Q: The target is a YbjN domain-containing protein from Corynebacterium, possibly just one domain of it.

Target sequence: MQPATQERIEAALDALELQYFRSSEDGLTRTAFPSIMCFFEVKDIGFKITSQWLGTAKMNADKSNLRLSINELNRSLPLVRAHPIQREDGALVALFEAPFFSSDGFSDEQLQSMLQFYFSIMHYAVEALDENFAHLKDKHPYKQEKEQ

Starting minibinder, 70 residues: KPMTFDEMAAFAMQVIEEVAEEDDDDDDDPGGLTEDTFEKALEKIREKHGEQLASLFRVFFIELYEILRR

Modelled complex:
């Protein structure tokens, strides 16, 4: 059993045959699936996985409905905490977090199993959000200027 | 097989160049061609390497766009 490190988390992603990159903004490892981005933070006694669903609520009715759905997910998800996050422009996004702590460290098999468990939960959460909020997913990061 | 950050950046550049070559008859159409180029690039990646890598490149492109936009 050894401490979690960025390199060991990346090795676990490699073992799961998942692609990833390190962000130029914060150096953190990122991976992704349809409609969701995940990143990993190493902590003193473990690591934390954070994910952002790739939809954005801008209209007040959408914000209210998304907050309600995030609350429902938060009540039903095992070990994962769901948050509504309001950006500076007033838009609302959904964030998911789970800490994984072990004072004795982790085996490589444990790291792989923890990642698979977390990703299974994320696929469930994303399916729930996509089903009700497909209209909130941005298609193109380049398409936002012509709203006049 | 896993790709490093540098390999991702190089691959992204290659795919964008391929898409641009397919559409080099039109230039100076800001916004619209960028939108189409983005989705064509993601589709090429999905066909060659699968859905997970295409999803990763969507996140990579979003990060790059935000940096350039400032």
């Amino acid at each position: 059993m050894q401490p979690a490190t960025q390199e060991r988390i990346e090795a676990a992603l490699d073992a799961l045959e998942l692609q990833y990159f390190r962000s130029s903004e914060d150096g953190l490892t990122r991976t992704a699936f349809p409609s969701i981005m995940c990143f990993f933070e190493v902590k003193d006694i473990g690591f934390k996985i954070t994910s952002q669903w790739l939809g954005t609520a801008k209209m007040n009715a959408d914000k209210s409905n998304l907050r309600l759905s995030i609350n429902e997910l938060n009540r039903s998800l095992p070990l994962v905490r769901a948050h509504p996050i309001q950006r500076e422009d007033g838009a609302l996004v959904a964030l998911f977090e789970a800490p994984f702590f072990s004072s004795d460290g982790f085996s490589d098999e444990q790291l792989q199993s923890m990642l698979q468990f977390y990703f299974s939960i994320m696929h469930y959460a994303v399916e729930a959000l996509d089903e009700n909020f497909a209209h909130l997913k941005d298609k193109h990061p380049y398409k936002q200027e012509k709203e006049q | 097989k896993p790709m490093t950050f540098d390999e991702m950046a190089a691959f992204a550049m290659q795919v964008i160049e391929e898409v641009a070559e397919e559409d080099d008859d039109d230039d100076d159409d800001p916004g619209g061609l960028t939108e189409d180029t983005f989705e064509k690039a993601l589709e090429k990646i999905r066909e060659k390497h699968g859905e997970q890598l295409a999803s990763l490149f969507r996140v990579f492109f979003i990060e790059l766009y935000e940096i350039l936009r400032r």

Where is the site?

A: The binder's third helix lies across the target's strands around F21 and A32, while its second helix meets the target loop around H140. Structures and binding outcomes alike are computer predictions, not measurements.

Q: With that design as the baseline, what does F60M/E63H/Y65W do?

A: It comes out far behind in the prediction. Originally, these helix 3 positions touch target F21, P141 and Y142, with binder E63 hydrogen-bonding to target S23 and S24 and pairing with R30. The variant cannot be placed reliably, so its contacts offer no explanation.

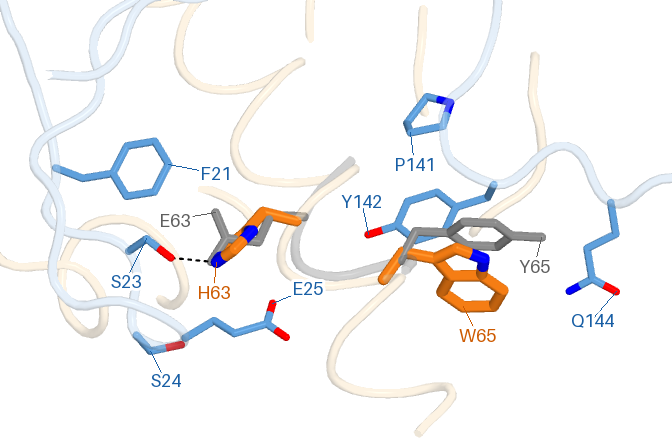
E63H/Y65W near target S23, S24, P141 and Y142, with old side chains gray, new ones orange and target residues blue. Each close-up shows one of several predicted models, with close polar atoms joined by dashes; the text counts only contacts that most of the models share.

Q: What about R58Y/R69N?

A: Predicted binding hardly changes, so the baseline stays. In helix 3, Y58 trades arginine's hydrogen bond to the target's K139 backbone for one to D138's, and rests against L54, H140 and P141. Binder N69 gives up a glancing contact with target Q144.

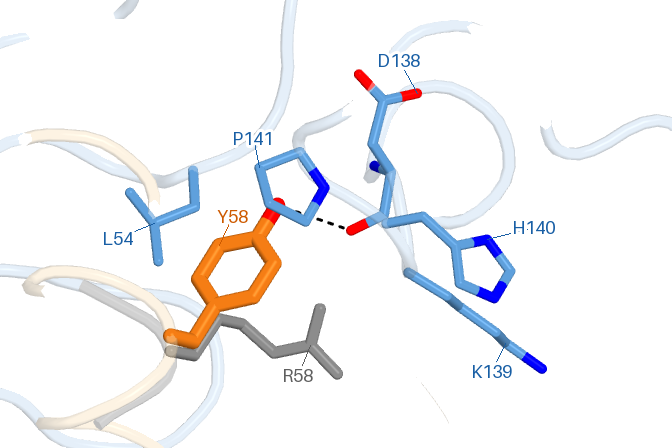
R58Y among target L54 and D138 to P141.

Q: And R58Y/F61M?

A: This pair comes out ahead in the prediction and becomes the baseline. Binder Y58 again reaches target L54, P141 and the D138 backbone, while M61 drops a faint contact with target Y142. The tyrosine plausibly fills this spot better, but its two rounds differ in outcome, so the accompanying substitutions matter too.

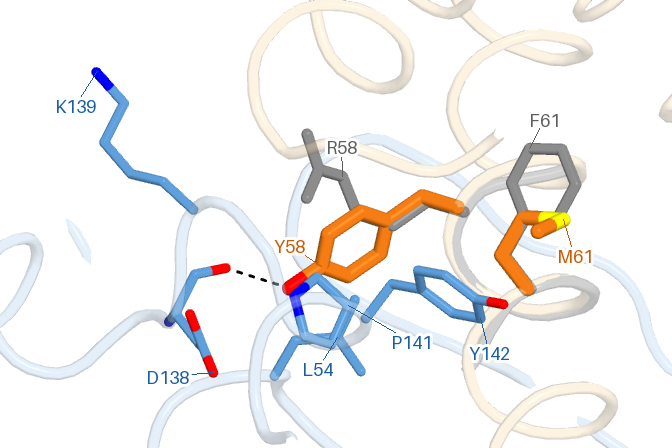
R58Y/F61M near target L54, D138, P141 and Y142.

Q: How does E39D/S55Y/V59F fare?

A: The modelled interaction gets much weaker. Binder D39 gains a hydrogen bond to target H140. In helix 3, both new rings reach target S35, but Y55 leaves target A32, and binder E63 loses a hydrogen bond to target S24. The rings may be too bulky for the helix to sit closely.

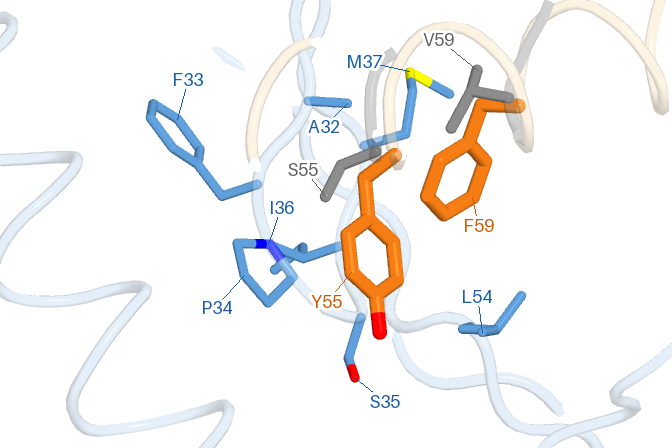
V59F/S55Y against target A32 to M37 and L54.

Q: What happens with K1M/E35N/I62Q?

A: It is expected to help, and all three are kept. Binder M1 makes a backbone hydrogen bond to target D14. In helix 2, N35 stays against target H140 and bonds to Q144, while binder Q62 retains target P141. Binder E39 also gains a salt bridge to target K139 and a hydrogen bond to H140. The credit cannot be divided.

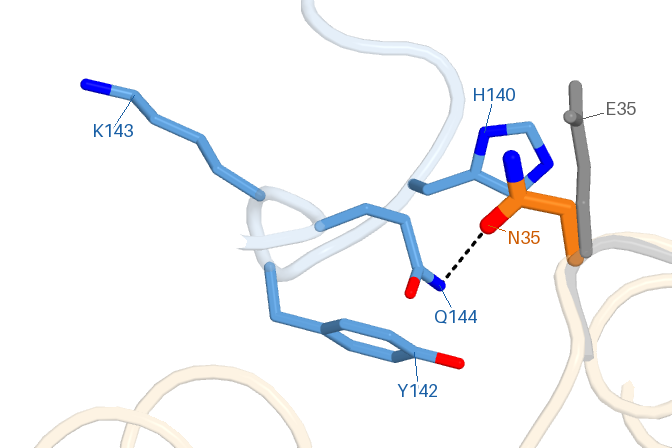
E35N beside target H140, Y142, K143 and Q144.

Q: And F5L/R70V?

A: That is expected to hurt badly. In helix 1, F5 covers target F21, S23 and S24, whereas leucine only grazes F21 and R22. Binder M3 loses its backbone pairing with target R22, and V70 cannot keep arginine's salt bridge to target E25. Either end could be responsible.

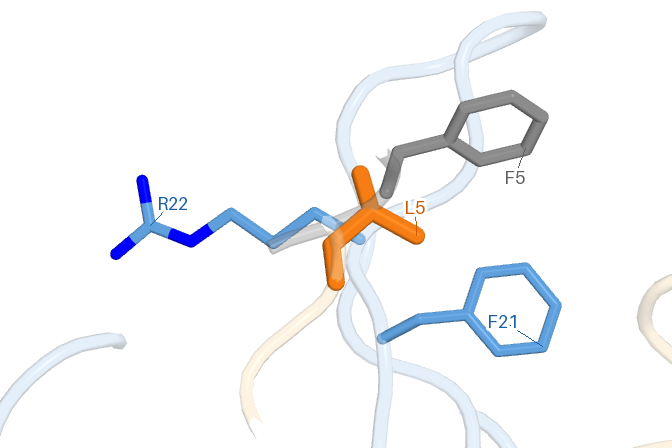
F5L near target F21 and R22, with the old binder overlaid on the new pose.

Q: What does M3K/E39D/E66R do?

A: The modelled interaction gets stronger, making this the baseline. K3, in the binder's opening loop, keeps the backbone pairing with target R22 and adds a salt bridge to D14 and a hydrogen bond to Y20. Binder R66 pairs with target E25, where glutamate had no lasting contact. Binder D39 still bonds to target H140 but loses K139. Better charge matching is a likely contributor.

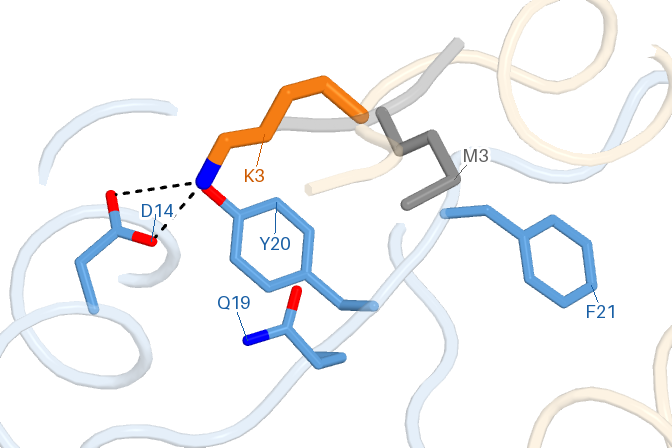
M3K beside target D14, Q19, Y20 and F21.

Q: How about L33V/F60A/Y65M?

A: It falls behind in the prediction. The smaller side chains keep their partners, target F21 for position 60 and Y142 for the others, though perhaps with less surface buried. Binder E63 also loses its salt bridge to target R30, which now lies near the like-charged binder R66.

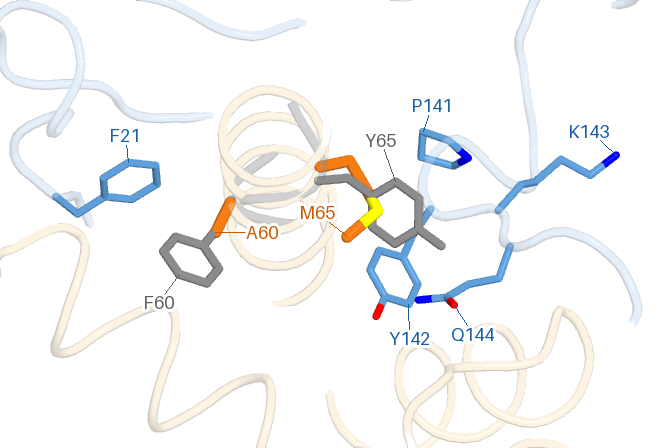
Y65M/F60A near target F21, P141 and Y142.

Q: And K3Q/L56T/Y65E?

A: The prediction puts it far behind. Neutral Q3 loses the bonds to target D14, Y20 and R22. In helix 3, T56 bonds to the target's A32 backbone but gives up leucine's contact with Q19 and T31. Binder E65 puts a charge against target P141 and Y142, probably a poor match for those rings.

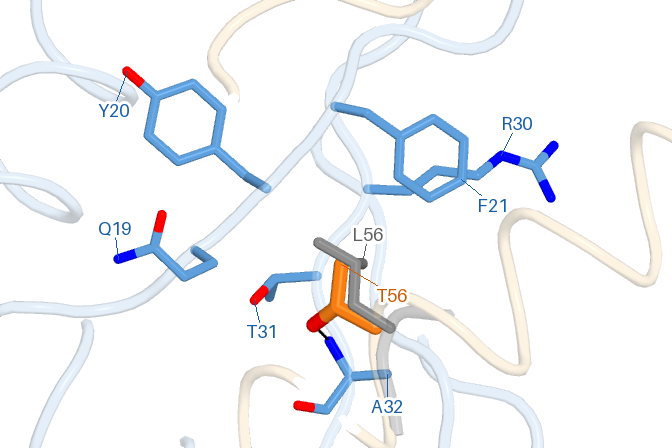
L56T among target Q19 to F21 and R30 to A32.

Q: What comes of Q52H/Y65W?

A: A much weaker modelled interaction. In helix 3, H52 keeps the bonds to the target backbone but loses glutamine's hydrogen bond to target T31 and contact with F33. Binder W65 spreads across target Y142 to Q144, while binder F5 loses its backbone pairing with target R22. A rigid imidazole may be a poor stand-in for the flexible amide.

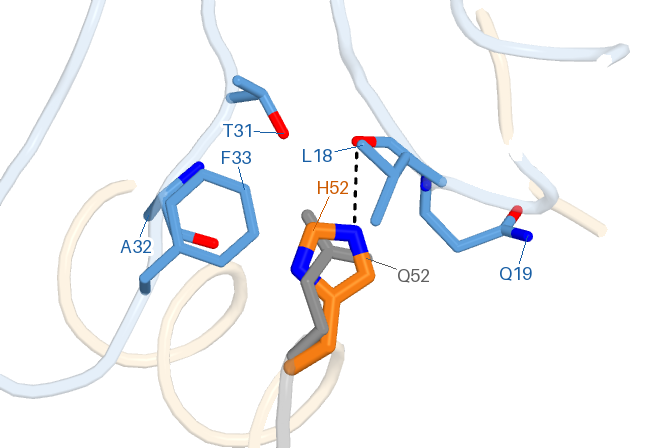
Q52H near target L18, Q19, T31, A32 and F33.

Q: What about F5N/M8V/E63A?

A: It is expected to hurt greatly. Binder V8 still touches target F21, but N5 loses that ring and the pairing with target R22. Alanine at 63 cannot make glutamate's bonds to target S23, S24 and R30. Aromatic packing and a polar network go together, so neither takes sole blame.

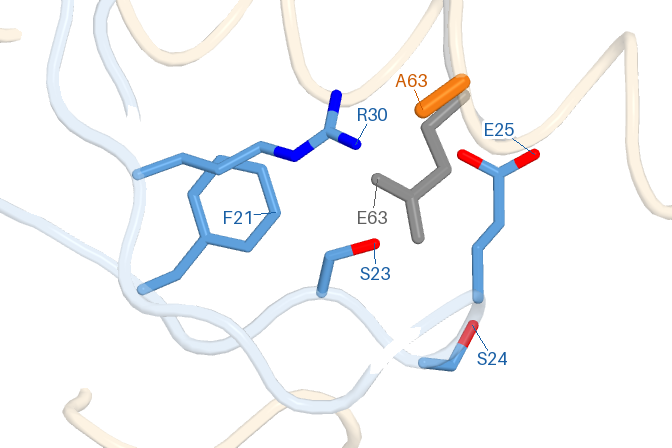
E63A beside target S23, S24, E25 and R30.

Q: And A20L/L33V/N35D?

A: The prediction is about level, and the baseline stands. Binder position 20 makes no lasting contact either way, and V33 lets go of target Y142. Binder D35 exchanges hydrogen bonds to target Y142 for a salt bridge with K143, which may offset the losses.

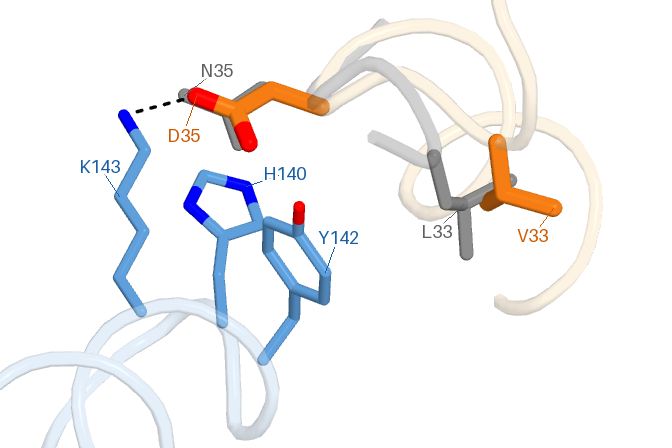
N35D/L33V near target H140, Y142 and K143.

Q: How does F38A/L56R/Q62L do?

A: It lands far behind in the prediction, with no dependable placement. In the baseline, binder F38 and Q62 meet the target loop around P141, and binder L56 nestles among target Y20, F21 and A32. Removing a ring and burying a charge could both be costly, though that is only inference.

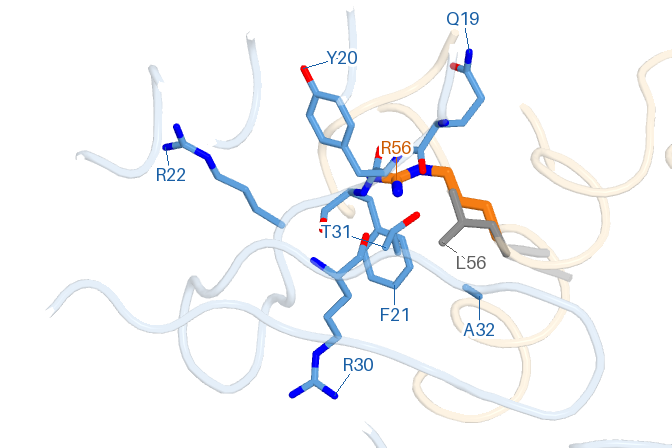
L56R near target Y20, F21, R30 and A32, with the variant overlaid on the earlier pose.

Q: What about Y65M/R69N?

A: The modelled interaction is essentially unchanged, and neither is kept. Binder M65 meets target Y142 as tyrosine does, while N69 loses target Q144. This suggests that the earlier L33V/F60A/Y65M setback owes more to its other substitutions.

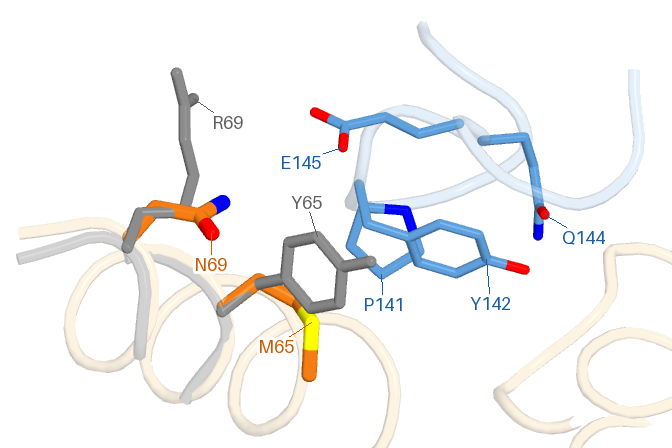
Y65M/R69N beside target P141, Y142, Q144 and E145.

Q: And D39E/S55T?

A: This round comes out behind in the prediction. Both keep their partners, target H140 for E39 and target A32, F33 and P34 for T55. However, binder N35, E51 and V59 lose contacts with target Y142, P34 and A32, respectively. Threonine's extra methyl may crowd a tight spot, as tyrosine might have.

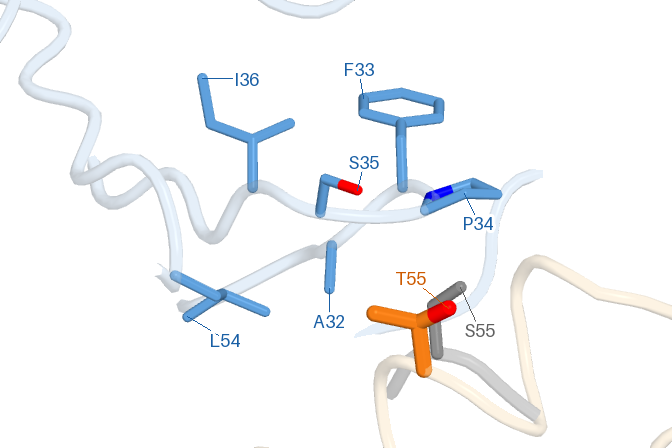
S55T against target A32 to I36 and L54.

Q: What does F5Y/E63P do?

A: The modelled interaction weakens sharply. Binder Y5 preserves phenylalanine's contacts, but P63 abandons target S23, S24 and R30 and merely brushes P141 as the binder shifts. Proline lacks the carboxylate and probably distorts helix 3 too.

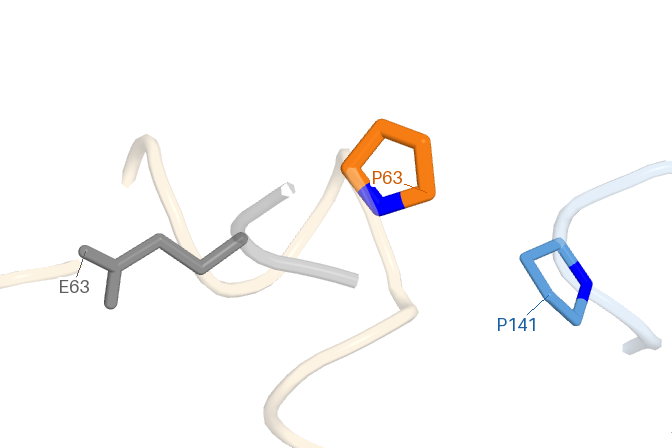
E63P near target P141, with the old binder overlaid on the new pose.

Q: How about N35Q/Y58F/R70H?

A: It is expected to hurt. The longer Q35 bonds to target H140 instead of Y142. Binder F58 stays packed but has no hydroxyl for the target's D138 backbone, and H70 loses the salt bridge to target E25. These polar losses may add up.

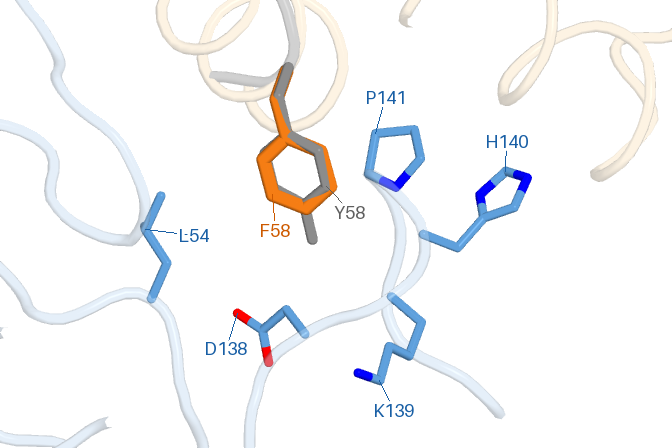
Y58F among target L54 and D138 to P141.

Q: And M1R/D39L?

A: It comes out far behind in the prediction. Binder R1 gains a salt bridge to target D14, but L39 cannot hydrogen-bond to target H140, and binder T34 and N35 lose their bonds to target Y142. The hold on that loop appears to loosen.

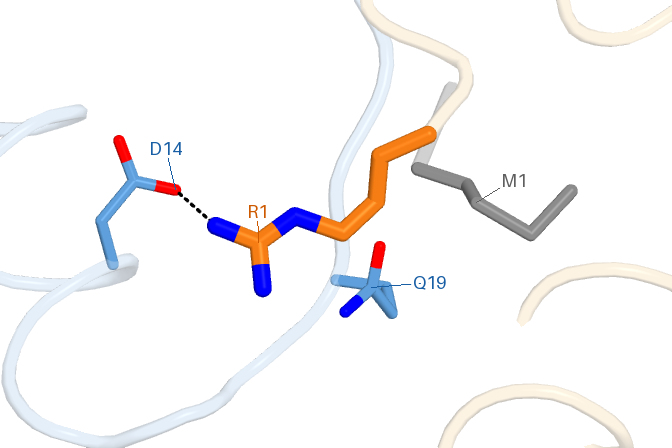
M1R beside target D14 and Q19.

Q: Which design is best overall?

A: The one combining R58Y/F61M, K1M/E35N/I62Q and M3K/E39D/E66R. It is far ahead of the start in the prediction, with a confidently modelled interface.

Its sequence: MPKTFDEMAAFAMQVIEEVAEEDDDDDDDPGGLTNDTFDKALEKIREKHGEQLASLFYVFMQELYRILRR

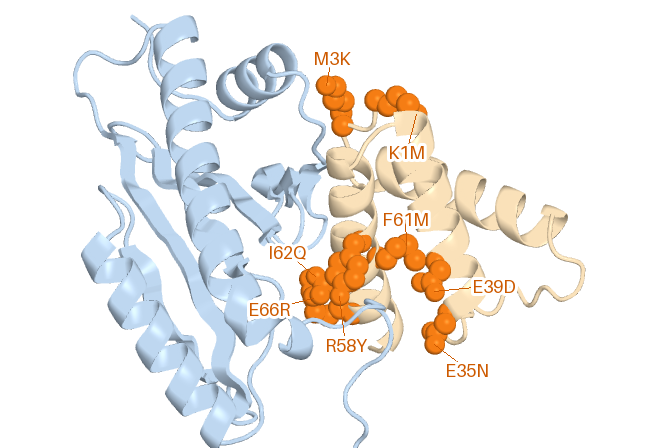
The final complex, with the target pale blue, the binder pale orange and side chains that differ from the start as orange spheres.

Q: What does this target want from a binder?

A: Substitutions come in groups here, so preferences at single positions are inferred. Around target F21, the predictions favor hydrophobic cover: an aromatic residue at binder position 5, supported by M8, L56 and F60. Along helix 3, they favor glutamine at 52 for target T31, small residues at 55 and 59, and glutamate at 63 for target S23, S24 and R30.

At the target loop from D138 to Y142, they favor binder rings at 38 and 58, the latter with a hydroxyl, and short polar side chains at 35 and 39. Positive charges suit the edges, with binder K3 facing target D14 and binder R66 and R70 facing target E25. Binder positions 20 and 69 seem more forgiving, and 65 appears to accept methionine.

The predictions disfavor bulk at 55 and 59, polar or charged residues at 56, a hydrophobic residue at 39, and loss of the glutamate at 63.